User: How does my starting design, a 64-residue minibinder, sit on its target, molybdopterin molybdenumtransferase from Actinomycetes?

Target: MPPVAVAEAGASPGCGEVVVVCGASSRGPADHLRAVLADLGAETLVDGVAVRPGHPQLLARLPGGPLVAGLPGNPYAALGAALTLLVPVLDRLTGTERGRESAALAGPVRAHQHDTRLVAVRRTGGGAVPVGHDRPGSLWGAALADALAVVPPGWDGERVELLDLPGGLDRPFARG

Starting binder: SFEEAVREVIKEVQRDYEAPSDDPPGLLVVKIRARGGGILRVYVVAPEGDEEMRRLMSRIVRSR

Co-folded model of the target and the binder:
């Protein structure tokens, strides 16, 4: 028997299965997924997050234990949702500890009145600078960035938490 | 339809969870080794033909 199958048969605690459901539109997987999950008797754990982009995100538990994460269909919104919901869930399930990183954010960034903004940034020698912001909802900004800055409502204008982007450790310009 | 695809993936995951097999479902994207020694299995469902989304999610899952 493969080692993976043996671990699963042994009811290995702290691990399991996660289904990630992505859609092609803002109404796609979130709306249909809720109906499917309701039919299957799932328990909703997270339904929407006050973050831009990525607001329509969902986390539920199926009977039996598997988790289902619903992400937006727009790729940039899906990235925001994945970094704020999916990655933290995967880290918890695998026991992965992730360091927290902050930086001084240089440049004009306005906080949203009610939602946390995720702003594409590039790290500098002592902080971070916004990139690609004149094309919201586009991945070209994310391709120029090495992190997303977390800008909460009521932000004091100085420091932000950074969420590392996929492949940031592999990029030649990323700070280690 | 997309709804039908989602239901089928969820049913496959539930079936394998309750009676694990040697051959994981063909939709399995990533196996992640937990620090406690177990395996986390991640499945990605995206609309038919949306390979950009599938690649993005796979990269996120693998790079964490």
């Amino acid at each position: 028997m493969p080692p993976v199958a043996v671990a699963e048969a042994g009811a290995s605690p702290g691990c399991g299965e996660v289904v990630v459901v992505c859609g092609a539109s803002s109404r796609g997987p979130a709306d249909h997924l809720r109906a499917v999950l309701a039919d299957l008797g799932a328990e909703t754990l997270v339904d929407g997050v006050a973050v831009r982009p990525g607001h329509p995100q969902l986390l539920a538990r199926l009977p039996g234990g598997p988790l289902v994460a619903g992400l937006p269909g727009n790729p940039y919104a899906a990235l925001g949702a994945a970094l704020t919901l999916l990655v933290p869930v995967l880290d918890r399930l695998t026991g992965t500890e992730r360091g927290r990183e902050s930086a001084a954010l240089a440049g004009p960034v306005r906080a949203h009145q009610h939602d946390t903004r995720l702003v594409a940034v590039r790290r500098t020698g002592g902080g971070a600078v916004p990139v690609g912001h004149d094309r919201p909802g586009s991945l070209w900004g994310a391709a120029l960035a090495d992190a997303l800055a977390v800008v909460p409502p009521g932000w004091d204008g100085e420091r932000v938490e950074l969420l590392d982007l996929p492949g940031g450790l592999d990029r030649p310009f990323a700070r280690g | 339809s997309f709804e039908e695809a989602v239901r089928e993936v969820i049913k496959e995951v539930q079936r394998d969870y309750e009676a694990p097999s040697d051959d994981p479902p063909g939709l399995l994207v990533v196996k992640i080794r937990a620090r406690g020694g177990g395996i986390l299995r991640v499945y990605v469902v995206a609309p038919e033909g949306d390979e950009e989304m599938r690649r993005l999610m796979s990269r996120i899952v693998r790079s964490r």

Expert: All structures and binding effects here are computed predictions, not measurements. The binder's second strand pairs with a target strand, through backbone hydrogen bonds from binder Arg41, Tyr43 and Val45 to target Gly16, Val18, Val20 and Cys22. Its first helix lies against target Val21, Val36, Leu40 and Leu62, while its second runs from target Pro75 toward Leu90.

User: Should I prioritize Ala46 to Ile when choosing which binders to make?

Expert: Yes, predicted binding rises. This binder loop residue only grazes target Cys22 in either form, so its own contacts don't explain the gain. Nearby, binder Val44 now meets target Val20 and binder Pro47 meets target Cys22, suggesting that the branched side chain helps seat the strand's end. The swap carries forward.

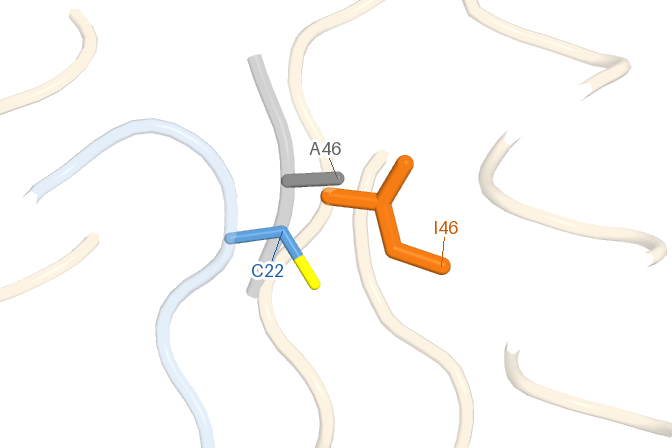
Binder Ala46 to Ile beside target Cys22, with the old side chain gray, the new one orange and target residues blue. Throughout, dashed lines are the polar contacts of just the one model drawn; the text follows the consensus of the predictions, so the two can differ.

User: Tell me plainly whether Met53 to Ile with Arg64 to Phe helps or harms binding.

Expert: Neither, really, in the prediction, so both are left out. In the binder's second helix, Ile53 keeps target Cys22 and Pro75 but loses Gly73 and Ala78. At the binder's end, Phe64 trades a salt bridge with target Asp91 for packing and removes a positive charge near target Arg98. The effects could be small or could cancel.

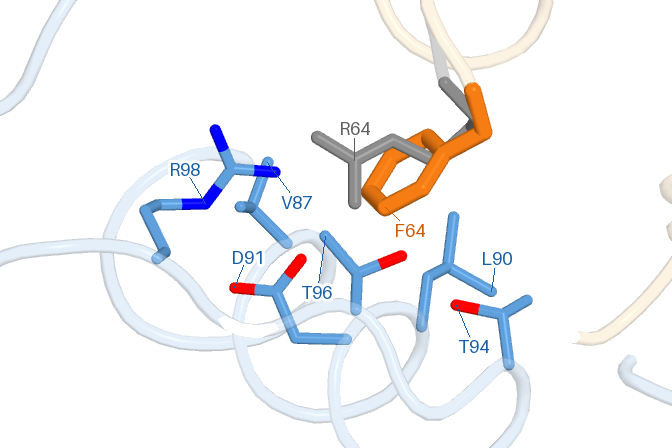
Binder Arg64 to Phe near target Val87, Leu90, Asp91 and Arg98.

User: Would the Gln14 to Arg variant bind less well than the best design so far?

Expert: No, it is predicted to bind about as well, and isn't kept. Gln14, in the binder's first helix, rests on target Leu62, whereas arginine only brushes target Leu40, Leu62 and Pro63. A salt bridge appears between binder Arg41 and target Glu17, without net benefit.

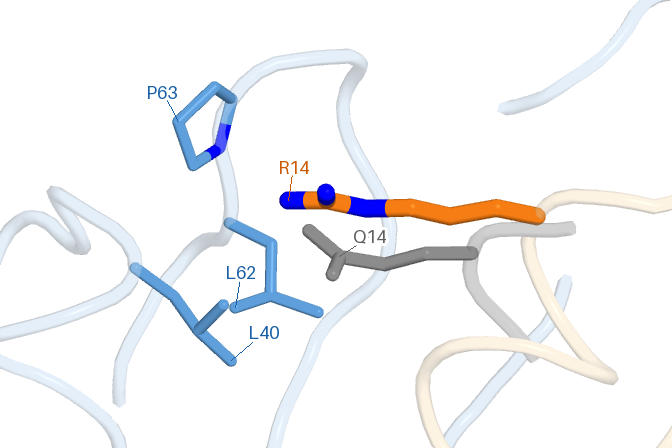
Binder Gln14 to Arg near target Leu40, Leu62 and Pro63.

User: Is Arg35 to Lys with Glu52 to Arg expected to keep, gain or lose binding?

Expert: It is expected to keep it, and neither swap is adopted. Binder loop residue 35 hydrogen-bonds to target Thr94 through its backbone, which lysine does equally well. Reversing the charge at binder position 52 preserves contact with target Pro75 but gives up Leu139.

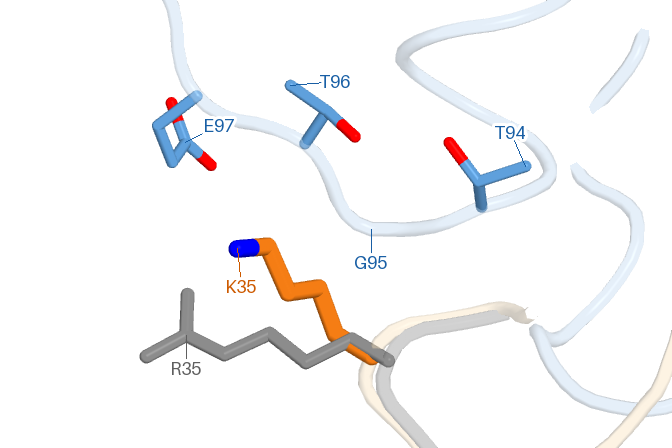
Binder Arg35 to Lys beside target Thr94 through Glu97.

User: Is Val42 to Phe with Arg64 to Trp an upgrade or a downgrade?

Expert: A large predicted downgrade, so the pair is dropped. Val42, on the binder's pairing strand, skims target Val18, Val20 and Leu90; phenylalanine presses against these and Leu86. Binder Trp64 replaces the salt bridge to target Asp91 with a hydrogen bond. Two bulky rings meeting target Leu90 may crowd the interface, though neither can be blamed alone.

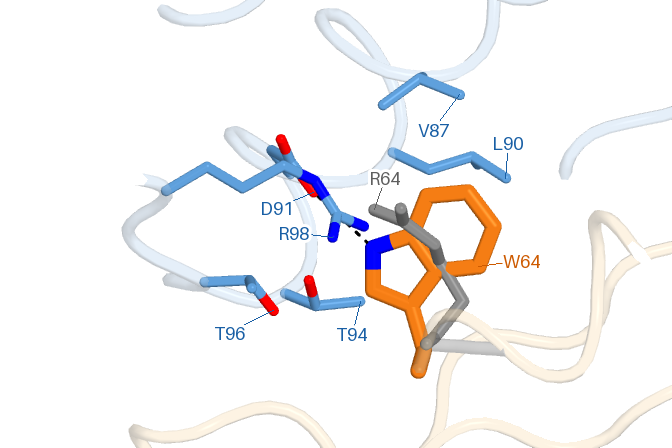
Binder Arg64 to Trp near target Val87, Leu90, Asp91 and Thr96.

User: Should I prioritize Ile39 to Val with Arg59 to Glu?

Expert: There is no particular reason to, as predicted binding is unchanged. Binder position 39 stays at the fringe of target Cys15 and Gly16. Binder Glu59 still touches target Gly168, but lacks arginine's hydrogen bond to that backbone and its contact with target Leu169, so these look dispensable.

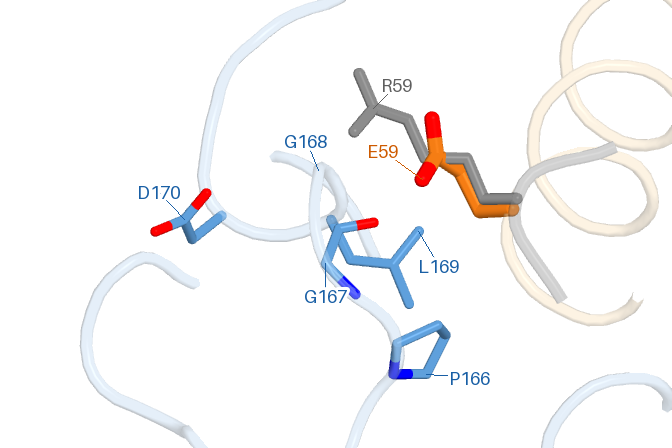
Binder Arg59 to Glu beside target Pro166 through Asp170.

User: Does Phe2 to Ala with Met53 to Leu help or harm?

Expert: Neither, as modelled, and the pair is set aside. Binder Phe2 lies on target Val21, while alanine meets target Pro66 instead. Binder Leu53 holds target Cys22 and Gly73 but releases Pro75 and Ala78. New contacts along the first helix, including binder Ala5 with target Leu62, may compensate.

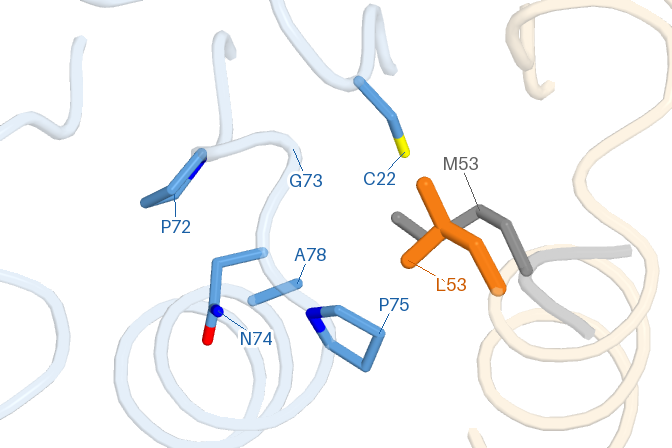
Binder Met53 to Leu near target Cys22, Gly73, Pro75 and Ala78.

User: Would Arg55 to Lys bind less well than the best design so far?

Expert: No, predicted binding is about the same, and arginine stays. Neither side chain makes lasting target contact from this spot in the binder's second helix, and the positive charge is conserved.

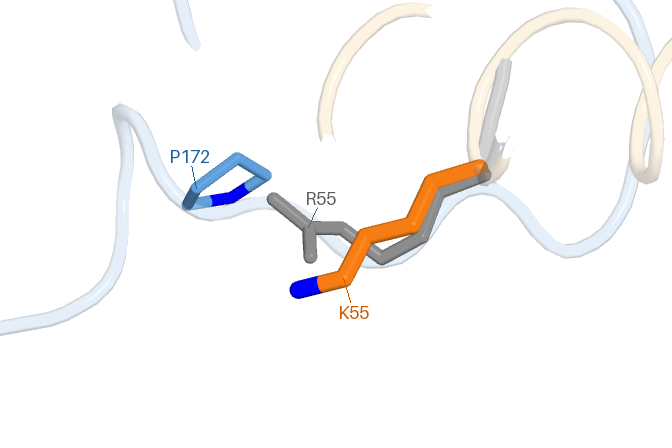
Binder Arg55 to Lys, shown with target Pro172.

User: Should I expect Arg7 to Tyr to keep, gain or lose binding?

Expert: Expect a large loss, so arginine stays. From the binder's first helix, Arg7 lies against target Val36 and forms a salt bridge with target Asp39. With tyrosine, the binder docks differently and the ring meets target Leu169. Neutral tyrosine cannot supply the charge pair, which may help position this helix.

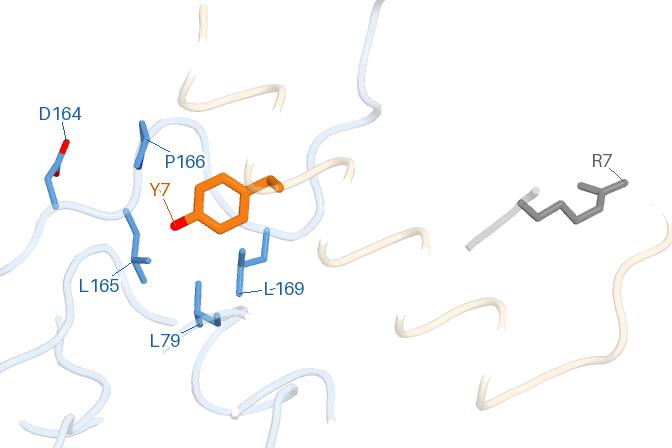
Binder Arg7 to Tyr near target Leu79, Pro166 and Leu169, with the earlier binder overlaid on the variant's pose.

User: Is Val6 to Met with binder Leu40 to Ile an upgrade or a downgrade?

Expert: Neither; it is a predicted sideways move and isn't kept. Binder Met6 loses valine's contact with target Val21. On the pairing strand, binder Leu40 touches target Gly16, Glu17, Leu90, Leu93 and Thr94, while isoleucine retains only Leu93. The backbone bond from binder Arg35 shifts from target Thr94 to Leu93, so local adjustment may absorb the losses.

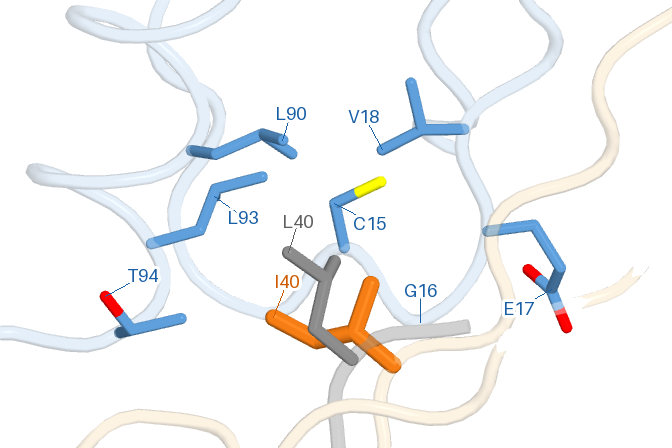
Binder Leu40 to Ile near target Gly16, Glu17, Leu90, Leu93 and Thr94.

User: Should I prioritize Gln14 to Tyr?

Expert: No, deprioritize it; predicted binding falls sharply. Binder Gln14 sits on target Leu62, but tyrosine ends up against target Leu90, hydrogen-bonding to Val87 and Asp91, with the binder placed differently. Since arginine is tolerated here, the rigid ring is a likelier cause than the loss of glutamine.

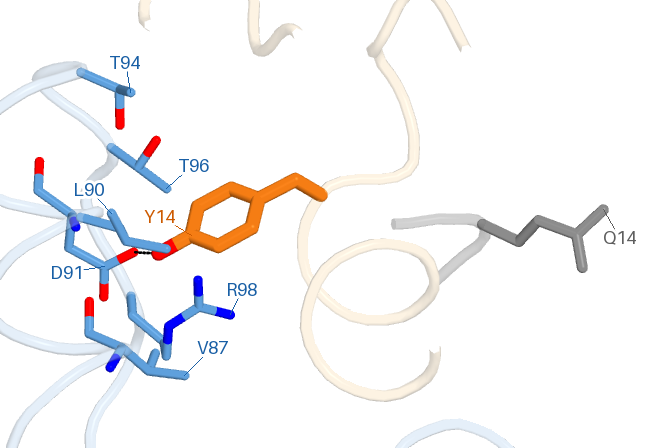
Binder Gln14 to Tyr near target Val87, Leu90 and Asp91, with the earlier binder overlaid on the variant's pose.

User: Tell me plainly whether Arg7 to Met with Ile10 to Leu helps or harms.

Expert: It harms predicted binding greatly and is discarded. The binder changes pose, and neither new side chain finds a stable partner. Gone are binder Arg7's contacts with target Val36 and Asp39, and binder Ile10's with target Leu40 and Leu62. This again fits a role for the salt bridge, although the leucine may contribute.

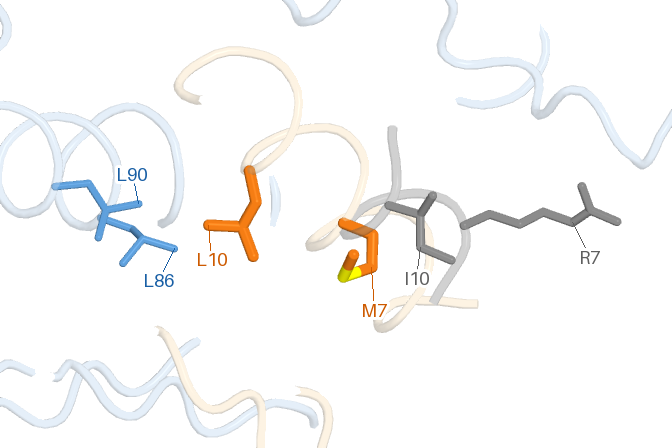
Binder Arg7 to Met and Ile10 to Leu, shown with target Leu86 and Leu90 and the earlier binder overlaid on the variant's pose.

User: Would Gln14 to Arg with Pro47 to Glu bind less well than the best design so far?

Expert: No, about as well by prediction, so nothing changes. Binder Arg14 rests on target Leu62 as glutamine does. In the binder's loop, Glu47 gives up proline's contact with target Cys22, but neighboring binder Ile46 moves against that cysteine, perhaps making up for it.

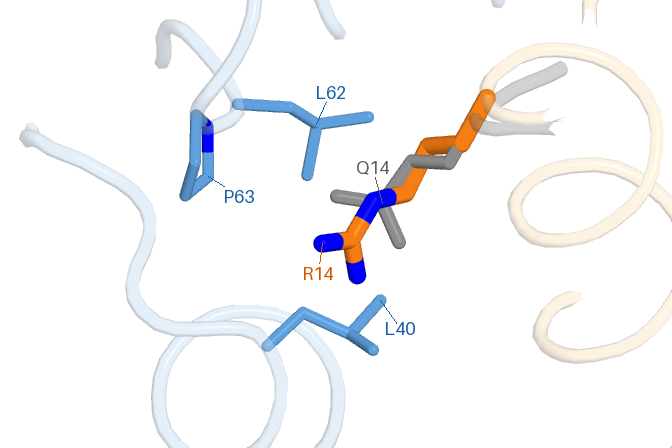
Binder Gln14 to Arg beside target Leu40, Leu62 and Pro63.

User: Is Pro47 to Ile with Ile60 to Leu expected to keep, gain or lose binding?

Expert: It is expected to lose binding and is dropped. Binder Ile47 makes a backbone hydrogen bond to target Cys22 in place of proline's packing. In the second helix, binder Leu60 keeps target Leu79 but exchanges Ala82 for Pro166. The tolerated Glu47 variant casts some suspicion on Leu60, but neither swap is tested alone.

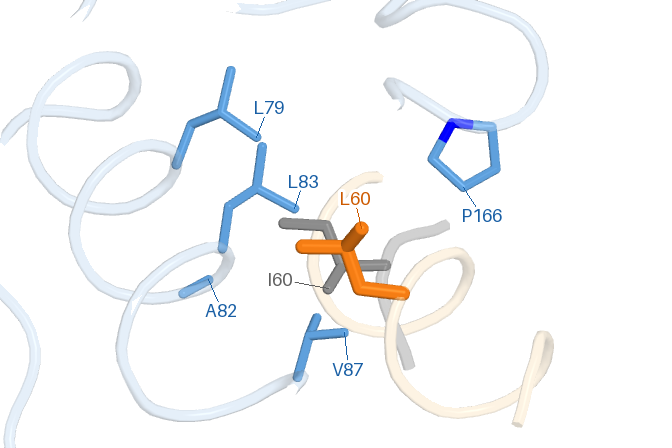
Binder Ile60 to Leu near target Leu79, Ala82 and Pro166.

User: Is Lys11 to Glu with Arg64 to Phe an upgrade or a downgrade?

Expert: A predicted upgrade, and both swaps carry forward. In the binder's first helix, Lys11 has no lasting partner, whereas glutamate reaches target Leu40. Binder Phe64 gives up the salt bridge but lies against target Val87, Leu90, Asp91, Thr96 and Arg98. A neutral ring may suit this partly hydrophobic patch and avoid repulsion from target Arg98. Yet Phe64 brings no gain alongside binder Ile53, so either Glu11 matters here or Ile53 masks a benefit there.

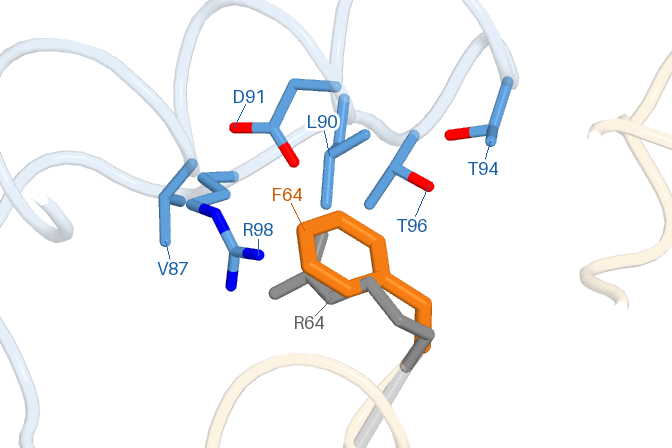
Binder Arg64 to Phe among target Val87, Leu90, Asp91, Thr96 and Arg98.

User: Should I prioritize Arg41 to His?

Expert: Not particularly; computed binding holds level, and arginine stays. Either binder residue pairs with target Gly16 and Val18 through backbone atoms, which probably explains the tolerance.

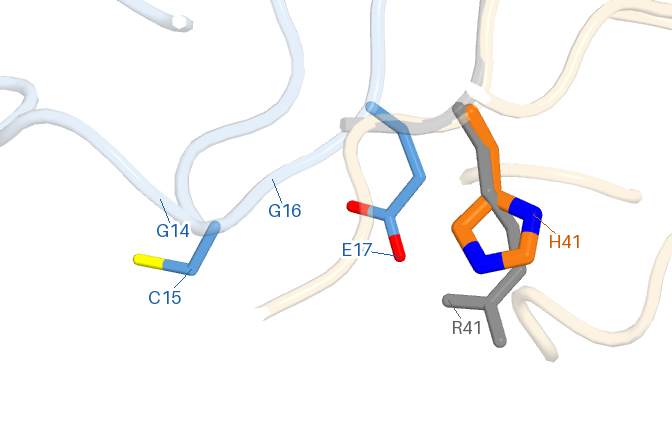
Binder Arg41 to His beside target Gly14 through Glu17.

User: Does Tyr17 to Pro with Val45 to Leu help or harm?

Expert: It helps predicted binding, and both swaps are kept. In the best design so far, binder Tyr17 has no persistent target contact; proline touches target Glu17, and binder Asp16 no longer sits near that like charge. On the pairing strand, binder Leu45 preserves the backbone bonds to target Val20 and Cys22, and its longer side chain reaches target Val21. A stiffer loop, less repulsion and added hydrophobic packing could each contribute.

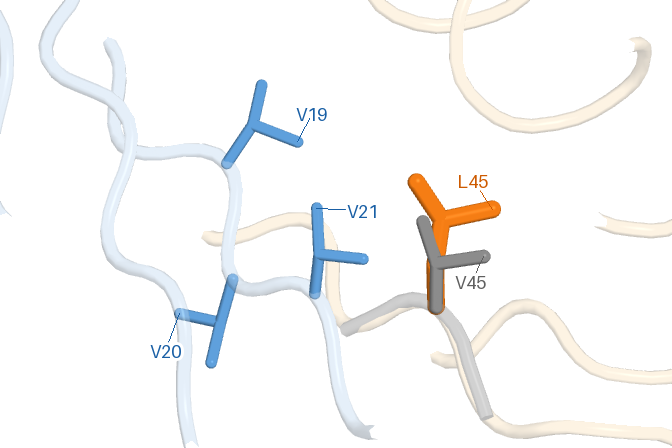
Binder Val45 to Leu beside target Val19, Val20 and Val21.

User: Would Arg35 to Leu with Ile46 to Leu bind less well than the best design so far?

Expert: No, it is modelled to bind about as well, and isn't adopted. Binder Leu35 keeps the backbone bond to target Thr94 and the contact with Gly95. Binder Leu46 sits more firmly on target Cys22 than isoleucine does, while binder Leu45 loses target Val21, possibly an even trade.

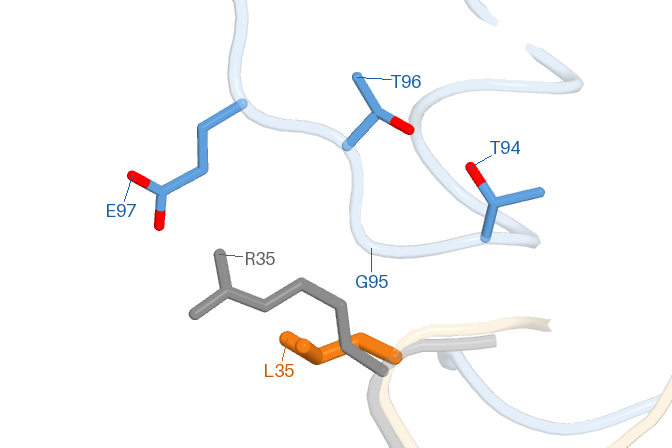
Binder Arg35 to Leu beside target Thr94 through Glu97.

User: Which design is best overall, and what does this target want from a binder?

Expert: The best combines Lys11 to Glu, Tyr17 to Pro, Val45 to Leu, Ala46 to Ile and Arg64 to Phe. It is predicted to bind far better than the start, with a confidently modelled interface.

Its sequence: SFEEAVREVIEEVQRDPEAPSDDPPGLLVVKIRARGGGILRVYVLIPEGDEEMRRLMSRIVRSF

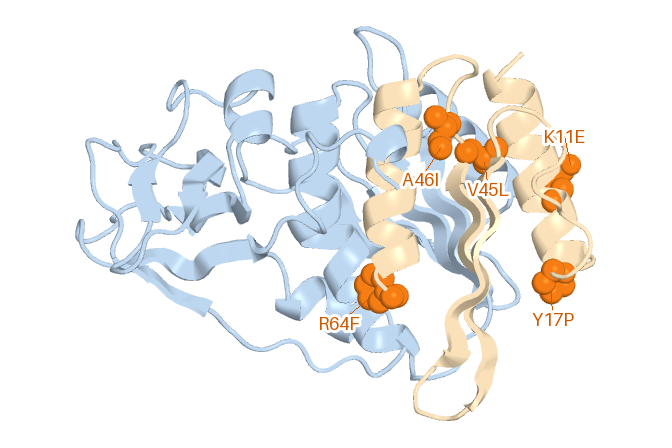
The final complex, with the target pale blue, the binder pale orange and side chains that differ from the start as orange spheres.

The predictions favor a binder strand paired with target Gly16 through Cys22, flanked by helices that cover hydrophobic surface. Binder positions 41, 43 and 45 supply the pairing, and position 35 bonds to target Thr94. These are backbone bonds, and positions 35 and 41 accept the other side chains tried. Isoleucine is favored over alanine at binder position 46, the only gain traced to a single swap.

On the binder's first helix, the predictions favor keeping positively charged Arg7 opposite target Asp39 and hydrophobic Ile10 against target Leu40 and Leu62. On the second, binder Met53 and Met57 cover target Cys22, and variants with other aliphatic side chains at 53 hold level. Binder Glu11 with aromatic Phe64, and Pro17 with hydrophobic Leu45, are favored as pairs.

In the binder, the predictions argue against tyrosine at 7 or 14, Met7 with Leu10, Ile47 with Leu60, and the combined bulk of Phe42 and Trp64. Added packing appears useful only where it fits the existing pose.